Shaping a nanobody to an oomycete RanBD1 domain

A tryptophan sits on a strand of the target, close to a phenylalanine and an aspartate, on a surface otherwise rich in lysines. The target is a RanBD1 domain-containing protein from Oomycota, possibly just one domain of it, and the binder is a nanobody of 118 residues. All structures here are computer models, and every effect on binding is predicted from them rather than measured.

Target sequence: SDSPDDDCVFDAEKAKVFEFKKDEKRWADKGLHPLKVLVNKDSKKARILVRNEIGKIVLNSSLYKGMSIKAHETKGKKTGVIVSLQVDGAMTQYLLKVNAAKVDEFTKALEKAAASS

Starting nanobody: EVQLQASGGGLVQPGGSLRLSCAASGITFDDYYMSWYRQAPGKQREVVATIIGEDSPSYQDSVEGRFTISRDMAKNTVYLQMNSLKPEDTAVYFCNANDEGNLATDYWGQGTQVTVSS

This is the structural model for those sequences.
């Protein structure tokens, strides 16, 4: 269940979440979980929210104007996006994989939500 | 019909090694993300390792540097090489195929028990 103060502008029933580890130059696997892009009804601030099946936060980070949003391709197909998000005081890259057919929708939702933040 | 056959579990002492195998049929690896998951008693099933795209691996933080996921395309088999095993790695391990086109669609193998104990 979503926060009642937010509009959900993108919803993936399942998304694969990977966090880039700069020191090791590798993606850390954070699992397969529901993912939402939320926009607060009052402030219009936007965030990405990923919770596991018992509600524990896997990723909860604000979007911001000018953030990098890049399509990620595997074998010439767009399979996700790479975004830079502030997590625990540091800018961290995340690879967020969703259904291939939804990648363009996901990208547009992120761009729109980030622009209004 | 998708079928996944996981094997290779067993009892080992701390610091030991095991190699898990998952033979797959009914799928083409190109269309699926292949992963290993594990579930310890009383805990939620958690991802251990996933092959991202073209043999790019990813790992849960607690196993990075100790475990290696790989695949053999000719044998249609996914492996998990587990080195430097710790008691905390004790769990049932599951092979998973997740449809690239529909991430809500999963296929699971039978579990194989890994026990790390003195």

Numbering runs sequentially along each chain, without an antibody scheme. At the start, the binder's CDR2 loop lies across target Phe18, Trp27 and Asp29, while CDR1 and CDR3 meet around target Lys16. Each design is compared with the working design, the best one so far.

Tyr33Ala/Glu54Ala is predicted to weaken binding greatly. The ring of Tyr33 in CDR1 rests against target Lys16 and Lys97, whereas alanine hardly reaches Lys16. Glu54 in CDR2 has only a marginal contact to lose. Lysine's long hydrocarbon stem is a good partner for an aromatic ring, so the missing tyrosine is the likelier cause, although the pair does not isolate it.

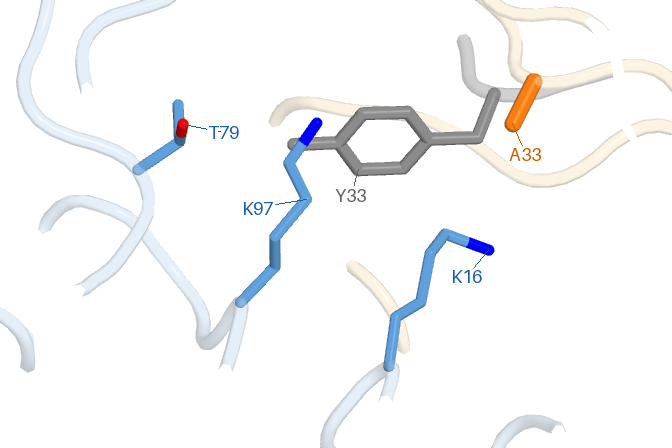
Tyr33Ala with target Lys16, Thr79 and Lys97, showing the old side chain in gray, the new one in orange and target residues in blue. Here and below, any dashes link polar atoms that lie close in one sampled model; the text goes by what most predictions agree on, which may be fewer bonds.

Ser58Val/Ala104Glu is predicted to strengthen binding. In CDR2, valine gives up serine's hydrogen bond to target Asp29 but keeps the contacts with Phe18, Trp27 and Asp29 and adds Ala28. In CDR3, Glu104 reaches farther than alanine and hydrogen bonds to target Asn99, despite lying against the like-charged Glu13. Either the nonpolar contact or the new bond could account for the gain. Both substitutions enter the working design.

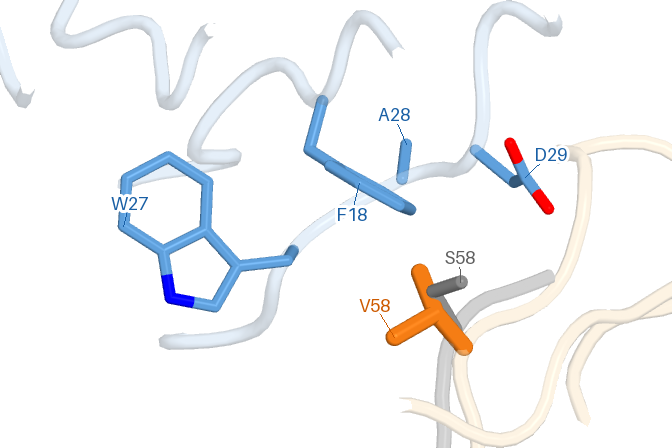
Ser58Val with target Phe18, Trp27, Ala28 and Asp29.

With Tyr33Arg/Val58Ile, predicted binding is far weaker. The model cannot place this nanobody reliably, so its new contacts are unknown. Arginine would bring positive charge to the spot beside target Lys16 and Lys97, and isoleucine might crowd the aromatic patch, but both ideas are conjecture.

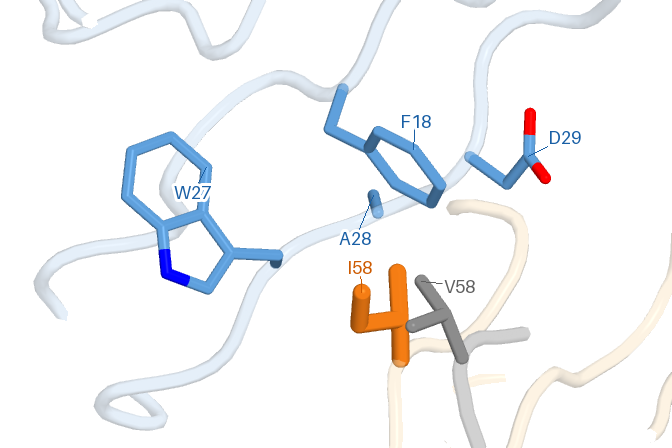
Val58Ile with target Phe18, Trp27, Ala28 and Asp29.

Gly53Leu/Asn102Tyr is predicted to diminish binding sharply. Gly53 in CDR2 only grazes target Thr74, and leucine finds no lasting partner there. In CDR3, tyrosine remains as marginal to target Asn99 as asparagine is. The contacts do not explain a loss this large.

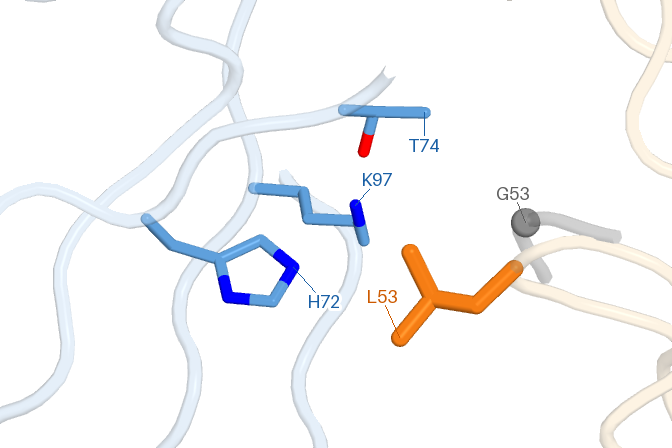
Gly53Leu with target His72, Thr74 and Lys97.

The Val58Asn/Tyr59Glu design is predicted to bind more weakly. Both CDR2 positions come away from the target: 58 leaves the aromatic patch, and 59 loses its backbone-to-backbone hydrogen bond with Asp29. Framework Asp61 and Glu64 also lose their salt bridges to target Arg26. A polar amide by the rings, or a new acid near Asp29, may loosen this whole edge.

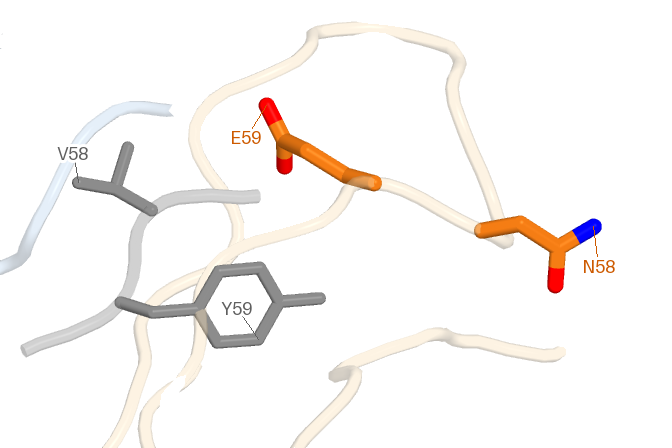
Val58Asn/Tyr59Glu, with the old binder laid onto the new pose and no target residue close enough to draw.

Asp30Ser/Glu100Ala leaves predicted binding essentially unchanged. Target Lys75 loses both a backbone hydrogen bond from Asp30 in CDR1 and a salt bridge from Glu100 in CDR3. These links seem dispensable, perhaps because water solvates a flexible loop lysine about as well as the binder does. The working design stays as it is.

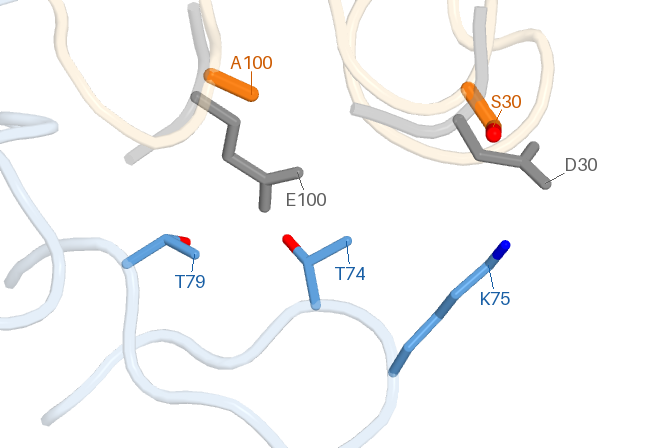
Asp30Ser/Glu100Ala with target Thr74, Lys75 and Thr79.

For Asp30Phe/Asn102Gly, predicted binding is much weaker. No dependable pose emerges. The previous design does without the link from binder position 30 to target Lys75, so losing it is an unlikely explanation. The bulk of phenylalanine, or a CDR3 made more flexible by glycine, could be responsible.

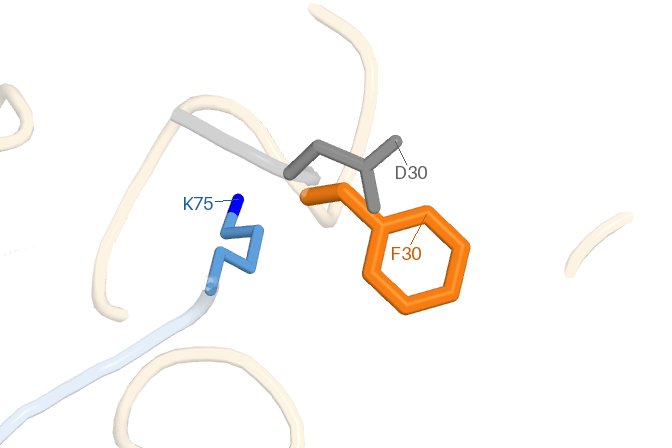
Asp30Phe with target Lys75, the variant laid onto the earlier design's pose.

Tyr33Phe/Asn98Leu is predicted to weaken binding substantially. Phenylalanine stays against target Lys97 but no longer lies on Lys16. Asn98 in CDR3 both touches and hydrogen bonds to that same Lys16, whereas leucine contacts target Leu32 instead. Both substitutions remove a polar group and let go of Lys16, suggesting that this lysine is an anchor.

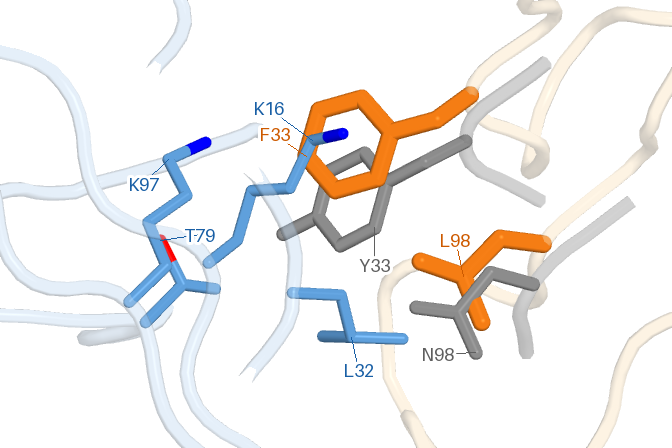
Tyr33Phe/Asn98Leu with target Lys16, Leu32, Thr79 and Lys97.

Tyr59Gly/Gly101Asp is predicted to bind about as tightly as the working design. Glycine at 59 slips from its backbone bond with target Asp29, while Asp101 in CDR3 gains a salt bridge to target Lys77. The two effects may cancel, or both may be small. Neither substitution is kept.

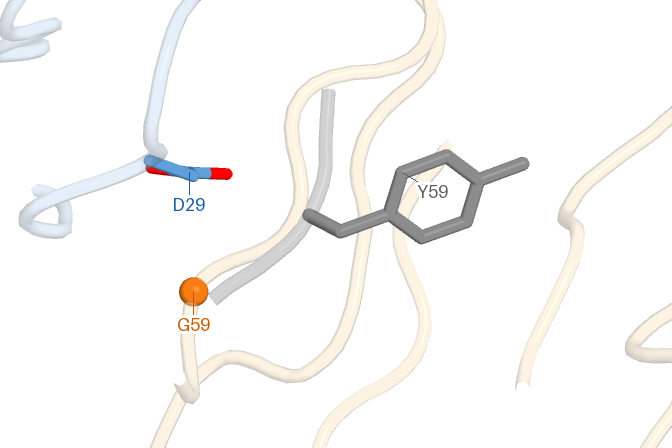
Tyr59Gly with target Asp29, the old binder laid onto the new pose.

Ser35Thr/Asn102Asp is predicted to diminish binding greatly. Position 35 in CDR1 just brushes target Lys16 before and after, as position 102 does target Asn99, so the contacts offer no explanation. Tyrosine, glycine and aspartate at 102 all accompany large predicted losses. Asn102 may help shape CDR3, though it is never changed alone.

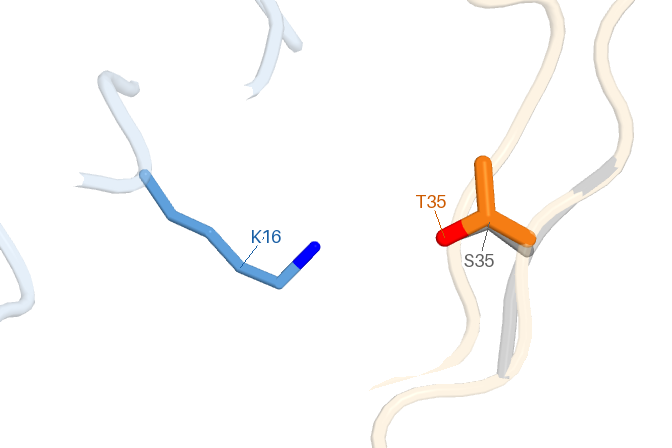
Ser35Thr with target Lys16.

Gly53Asp/Val58Ala is predicted to boost binding. Where glycine offers almost nothing, Asp53 hydrogen bonds to target His72 and Thr74 and forms a salt bridge with Lys97. A short carboxylate suits this cluster of hydrogen bond donors and positive charge.

Ala58 gives up target Ala28 but still touches Phe18, Trp27 and Asp29. Nearby, binder Thr50 regains the Phe18 contact and backbone bond to Asp29 that it has in the starting design, and Tyr33 adds a hydrogen bond to Lys97. The smaller residue may let CDR2 settle closer, so the credit cannot go to aspartate alone. The working design now carries Asp53, Ala58 and Glu104.

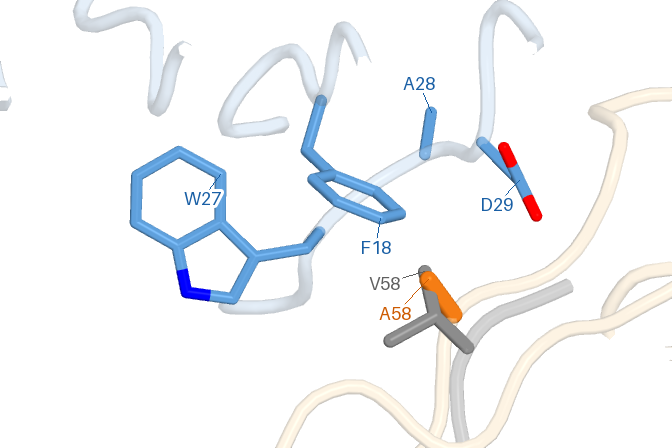
Val58Ala with target Phe18, Trp27, Ala28 and Asp29.

Phe29Leu/Asp106Glu makes no appreciable difference to predicted binding. Binder position 29 in CDR1 stays off the target, and the longer acid at 106 in CDR3 merely skims target Lys14 and Leu32. Conservative changes at such peripheral positions appear to be tolerated, and these are not carried forward.

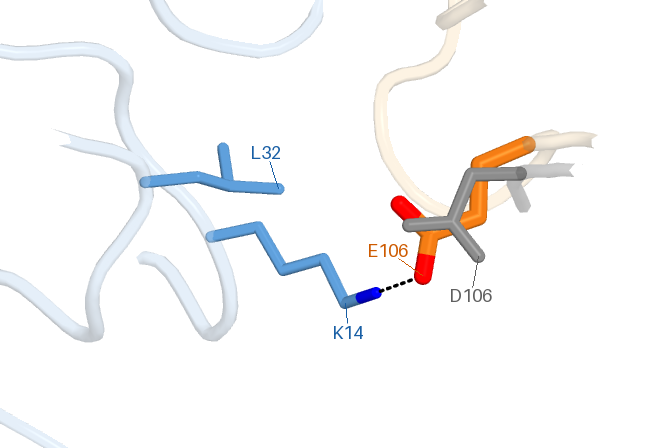
Asp106Glu with target Lys14 and Leu32.

The Ile52Glu/Leu103Asn design is predicted to bind far more weakly. Leu103 in CDR3 nestles among target Lys14, Ala15, Leu32 and Val98. Asparagine adds a hydrogen bond to the Lys97 backbone but abandons Ala15 and Leu32. In CDR2, Glu52 leaves target Trp27 and makes a salt bridge to Lys97, while binder Asp53 loses its bonds to His72, Thr74 and Lys97. The neighboring acids may compete, and the new polar bonds seem poor payment for the lost hydrophobic contact.

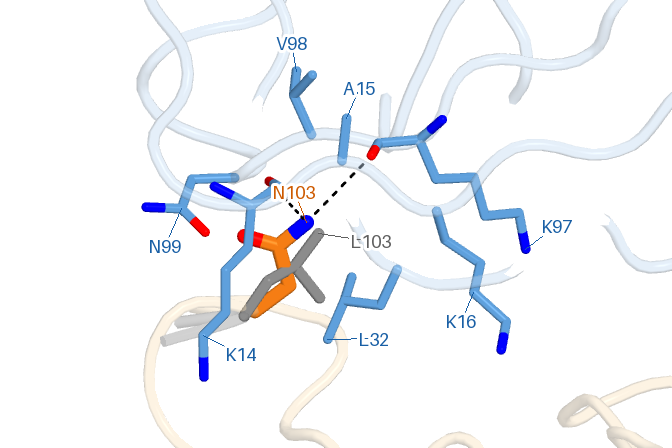
Leu103Asn with target Lys14, Ala15, Lys16, Leu32, Lys97, Val98 and Asn99.

Predicted binding is much weaker with Thr50Asn/Asp106Val. In CDR2, asparagine keeps threonine's contact with target Phe18 but loses its side-chain and backbone hydrogen bonds to Asp29. Valine at 106, like aspartate, scarcely meets target Leu32. The visible damage is at 50, where hydroxyl placement probably matters, although removing the charge at 106 could also contribute.

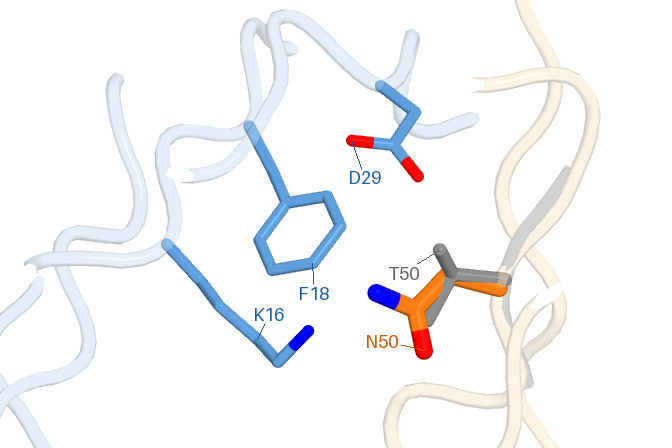
Thr50Asn with target Lys16, Phe18 and Asp29.

Asp53Leu/Tyr59Lys is predicted to weaken binding severely. Lys59 retains the backbone bond to target Asp29 and adds one involving Arg26. Leucine is close to aspartate in shape, but it cannot bond to target His72 and Thr74 or pair with Lys97. This fits the view that position 53 faces a polar site, though the lysine may share the blame.

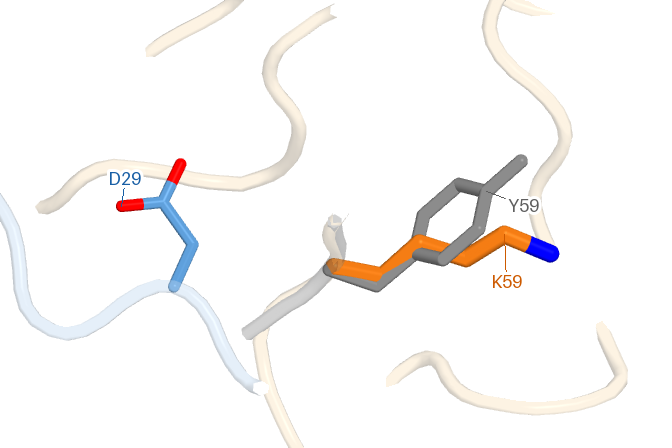
Tyr59Lys with target Asp29.

Asp53Arg/Asn98Asp is predicted to bind much more weakly. Arginine rests against target His72 but loses aspartate's bonds, and its charge is unsuited to nearby Lys97. Asp98 turns the hydrogen bond with target Lys16 into a salt bridge, while binder Leu103 loses target Leu32. Whatever the new bridge is worth, it does not rescue the pair.

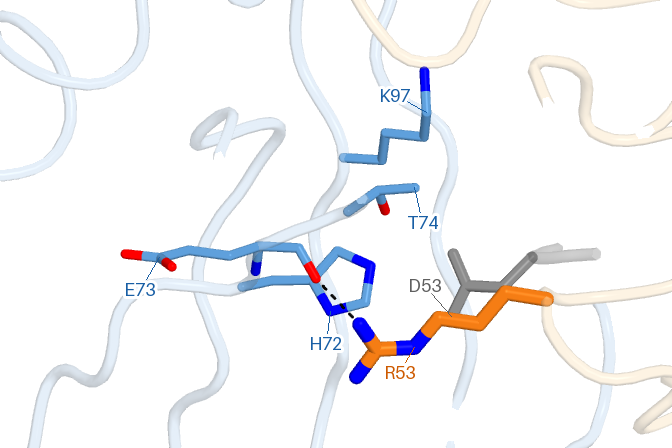
Asp53Arg with target His72, Glu73, Thr74 and Lys97.

With Tyr59Leu/Glu104Gln, predicted binding holds level. Leucine preserves the backbone bond to target Asp29, which needs no aromatic ring. Glutamine keeps the hydrogen bond to target Asn99, adds contact with Lys14 and removes the like-charge pairing with Glu13. Reach and hydrogen bonding therefore seem more important than charge at 104. The working design is retained.

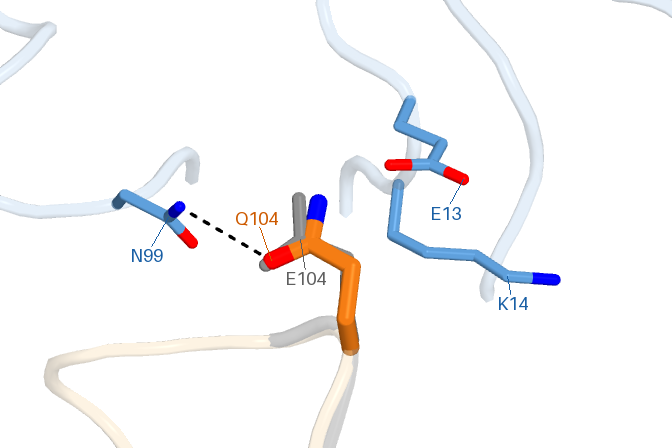
Glu104Gln with target Glu13, Lys14 and Asn99.

Tyr59Phe/Asn98Tyr is predicted to diminish binding markedly. Phe59 keeps the backbone bond to target Asp29 and adds another to Trp27. Tyr98, like the earlier leucine, leaves target Lys16 for Leu32. Losing the asparagine's hold on that lysine is the more plausible cause.

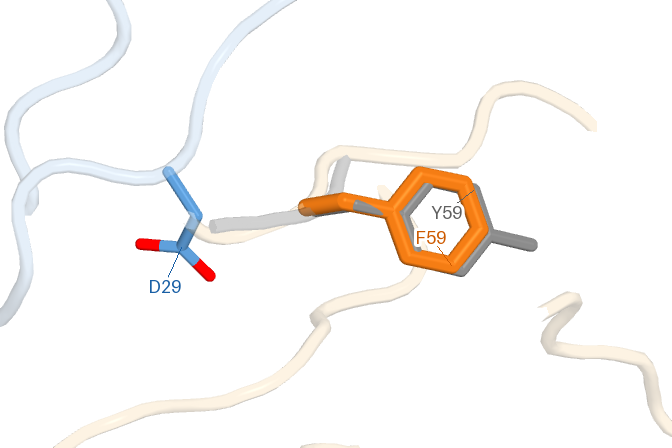
Tyr59Phe with target Asp29.

For Tyr59Phe/Leu103Ala, predicted binding is far weaker. Phe59 again holds the backbone of target Asp29. Alanine still touches target Lys14 and Val98 but misses Ala15 and Leu32 and loses the backbone bond to Asn99. The hydrogen bonds from binder Asn98 to Lys16 and from Glu104 to Asn99 disappear too. Leucine probably seats the whole of CDR3, although a cost from Phe59 cannot be excluded.

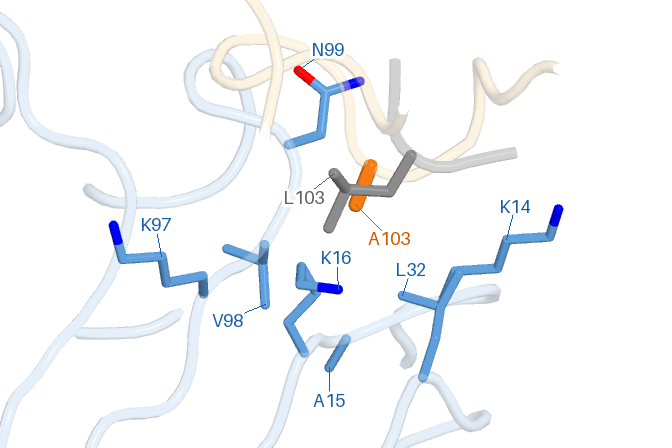
Leu103Ala with target Lys14, Ala15, Lys16, Leu32, Lys97, Val98 and Asn99.

The best design overall is Gly53Asp/Ser58Ala/Ala104Glu relative to the start. It is predicted to bind far more tightly than the starting nanobody, and its interface is modelled with confidence.

Final nanobody: EVQLQASGGGLVQPGGSLRLSCAASGITFDDYYMSWYRQAPGKQREVVATIIDEDSPAYQDSVEGRFTISRDMAKNTVYLQMNSLKPEDTAVYFCNANDEGNLETDYWGQGTQVTVSS

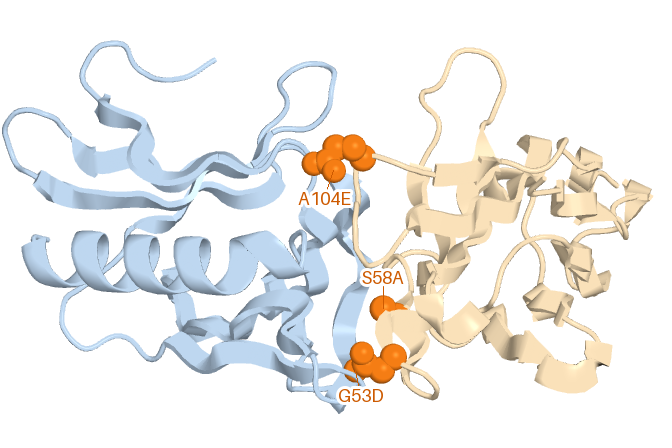
The whole final complex, with the target in pale blue, the binder in pale orange and side chains that differ from the start as orange spheres.

What the predictions favor, inferred throughout from paired substitutions, is a close fit at several neighboring patches. Target Phe18, Trp27 and Asp29 are best served by a hydrophobic Ile52, a small nonpolar residue at 58 and the hydrogen bonds of Thr50, with binder position 59 contributing mainly backbone. Target Lys16 and Lys97 favor the ring and hydroxyl of Tyr33 and the small polar Asn98. The His72, Thr74 and Lys97 cluster favors a short acid at binder position 53. The hollow by target Ala15, Leu32 and Val98 calls for a full-sized hydrophobe such as Leu103, with glutamate or glutamine at 104 reaching target Asn99.

The predictions argue against leucine or arginine at binder position 53, an acid at 52, small or polar residues at 103, and replacing Tyr33, Thr50 or Asn98. Asn102 is also best left alone, although its contacts do not show why. Salt bridges to the target's outlying lysines appear to add little, and they are no reason to give up a central contact.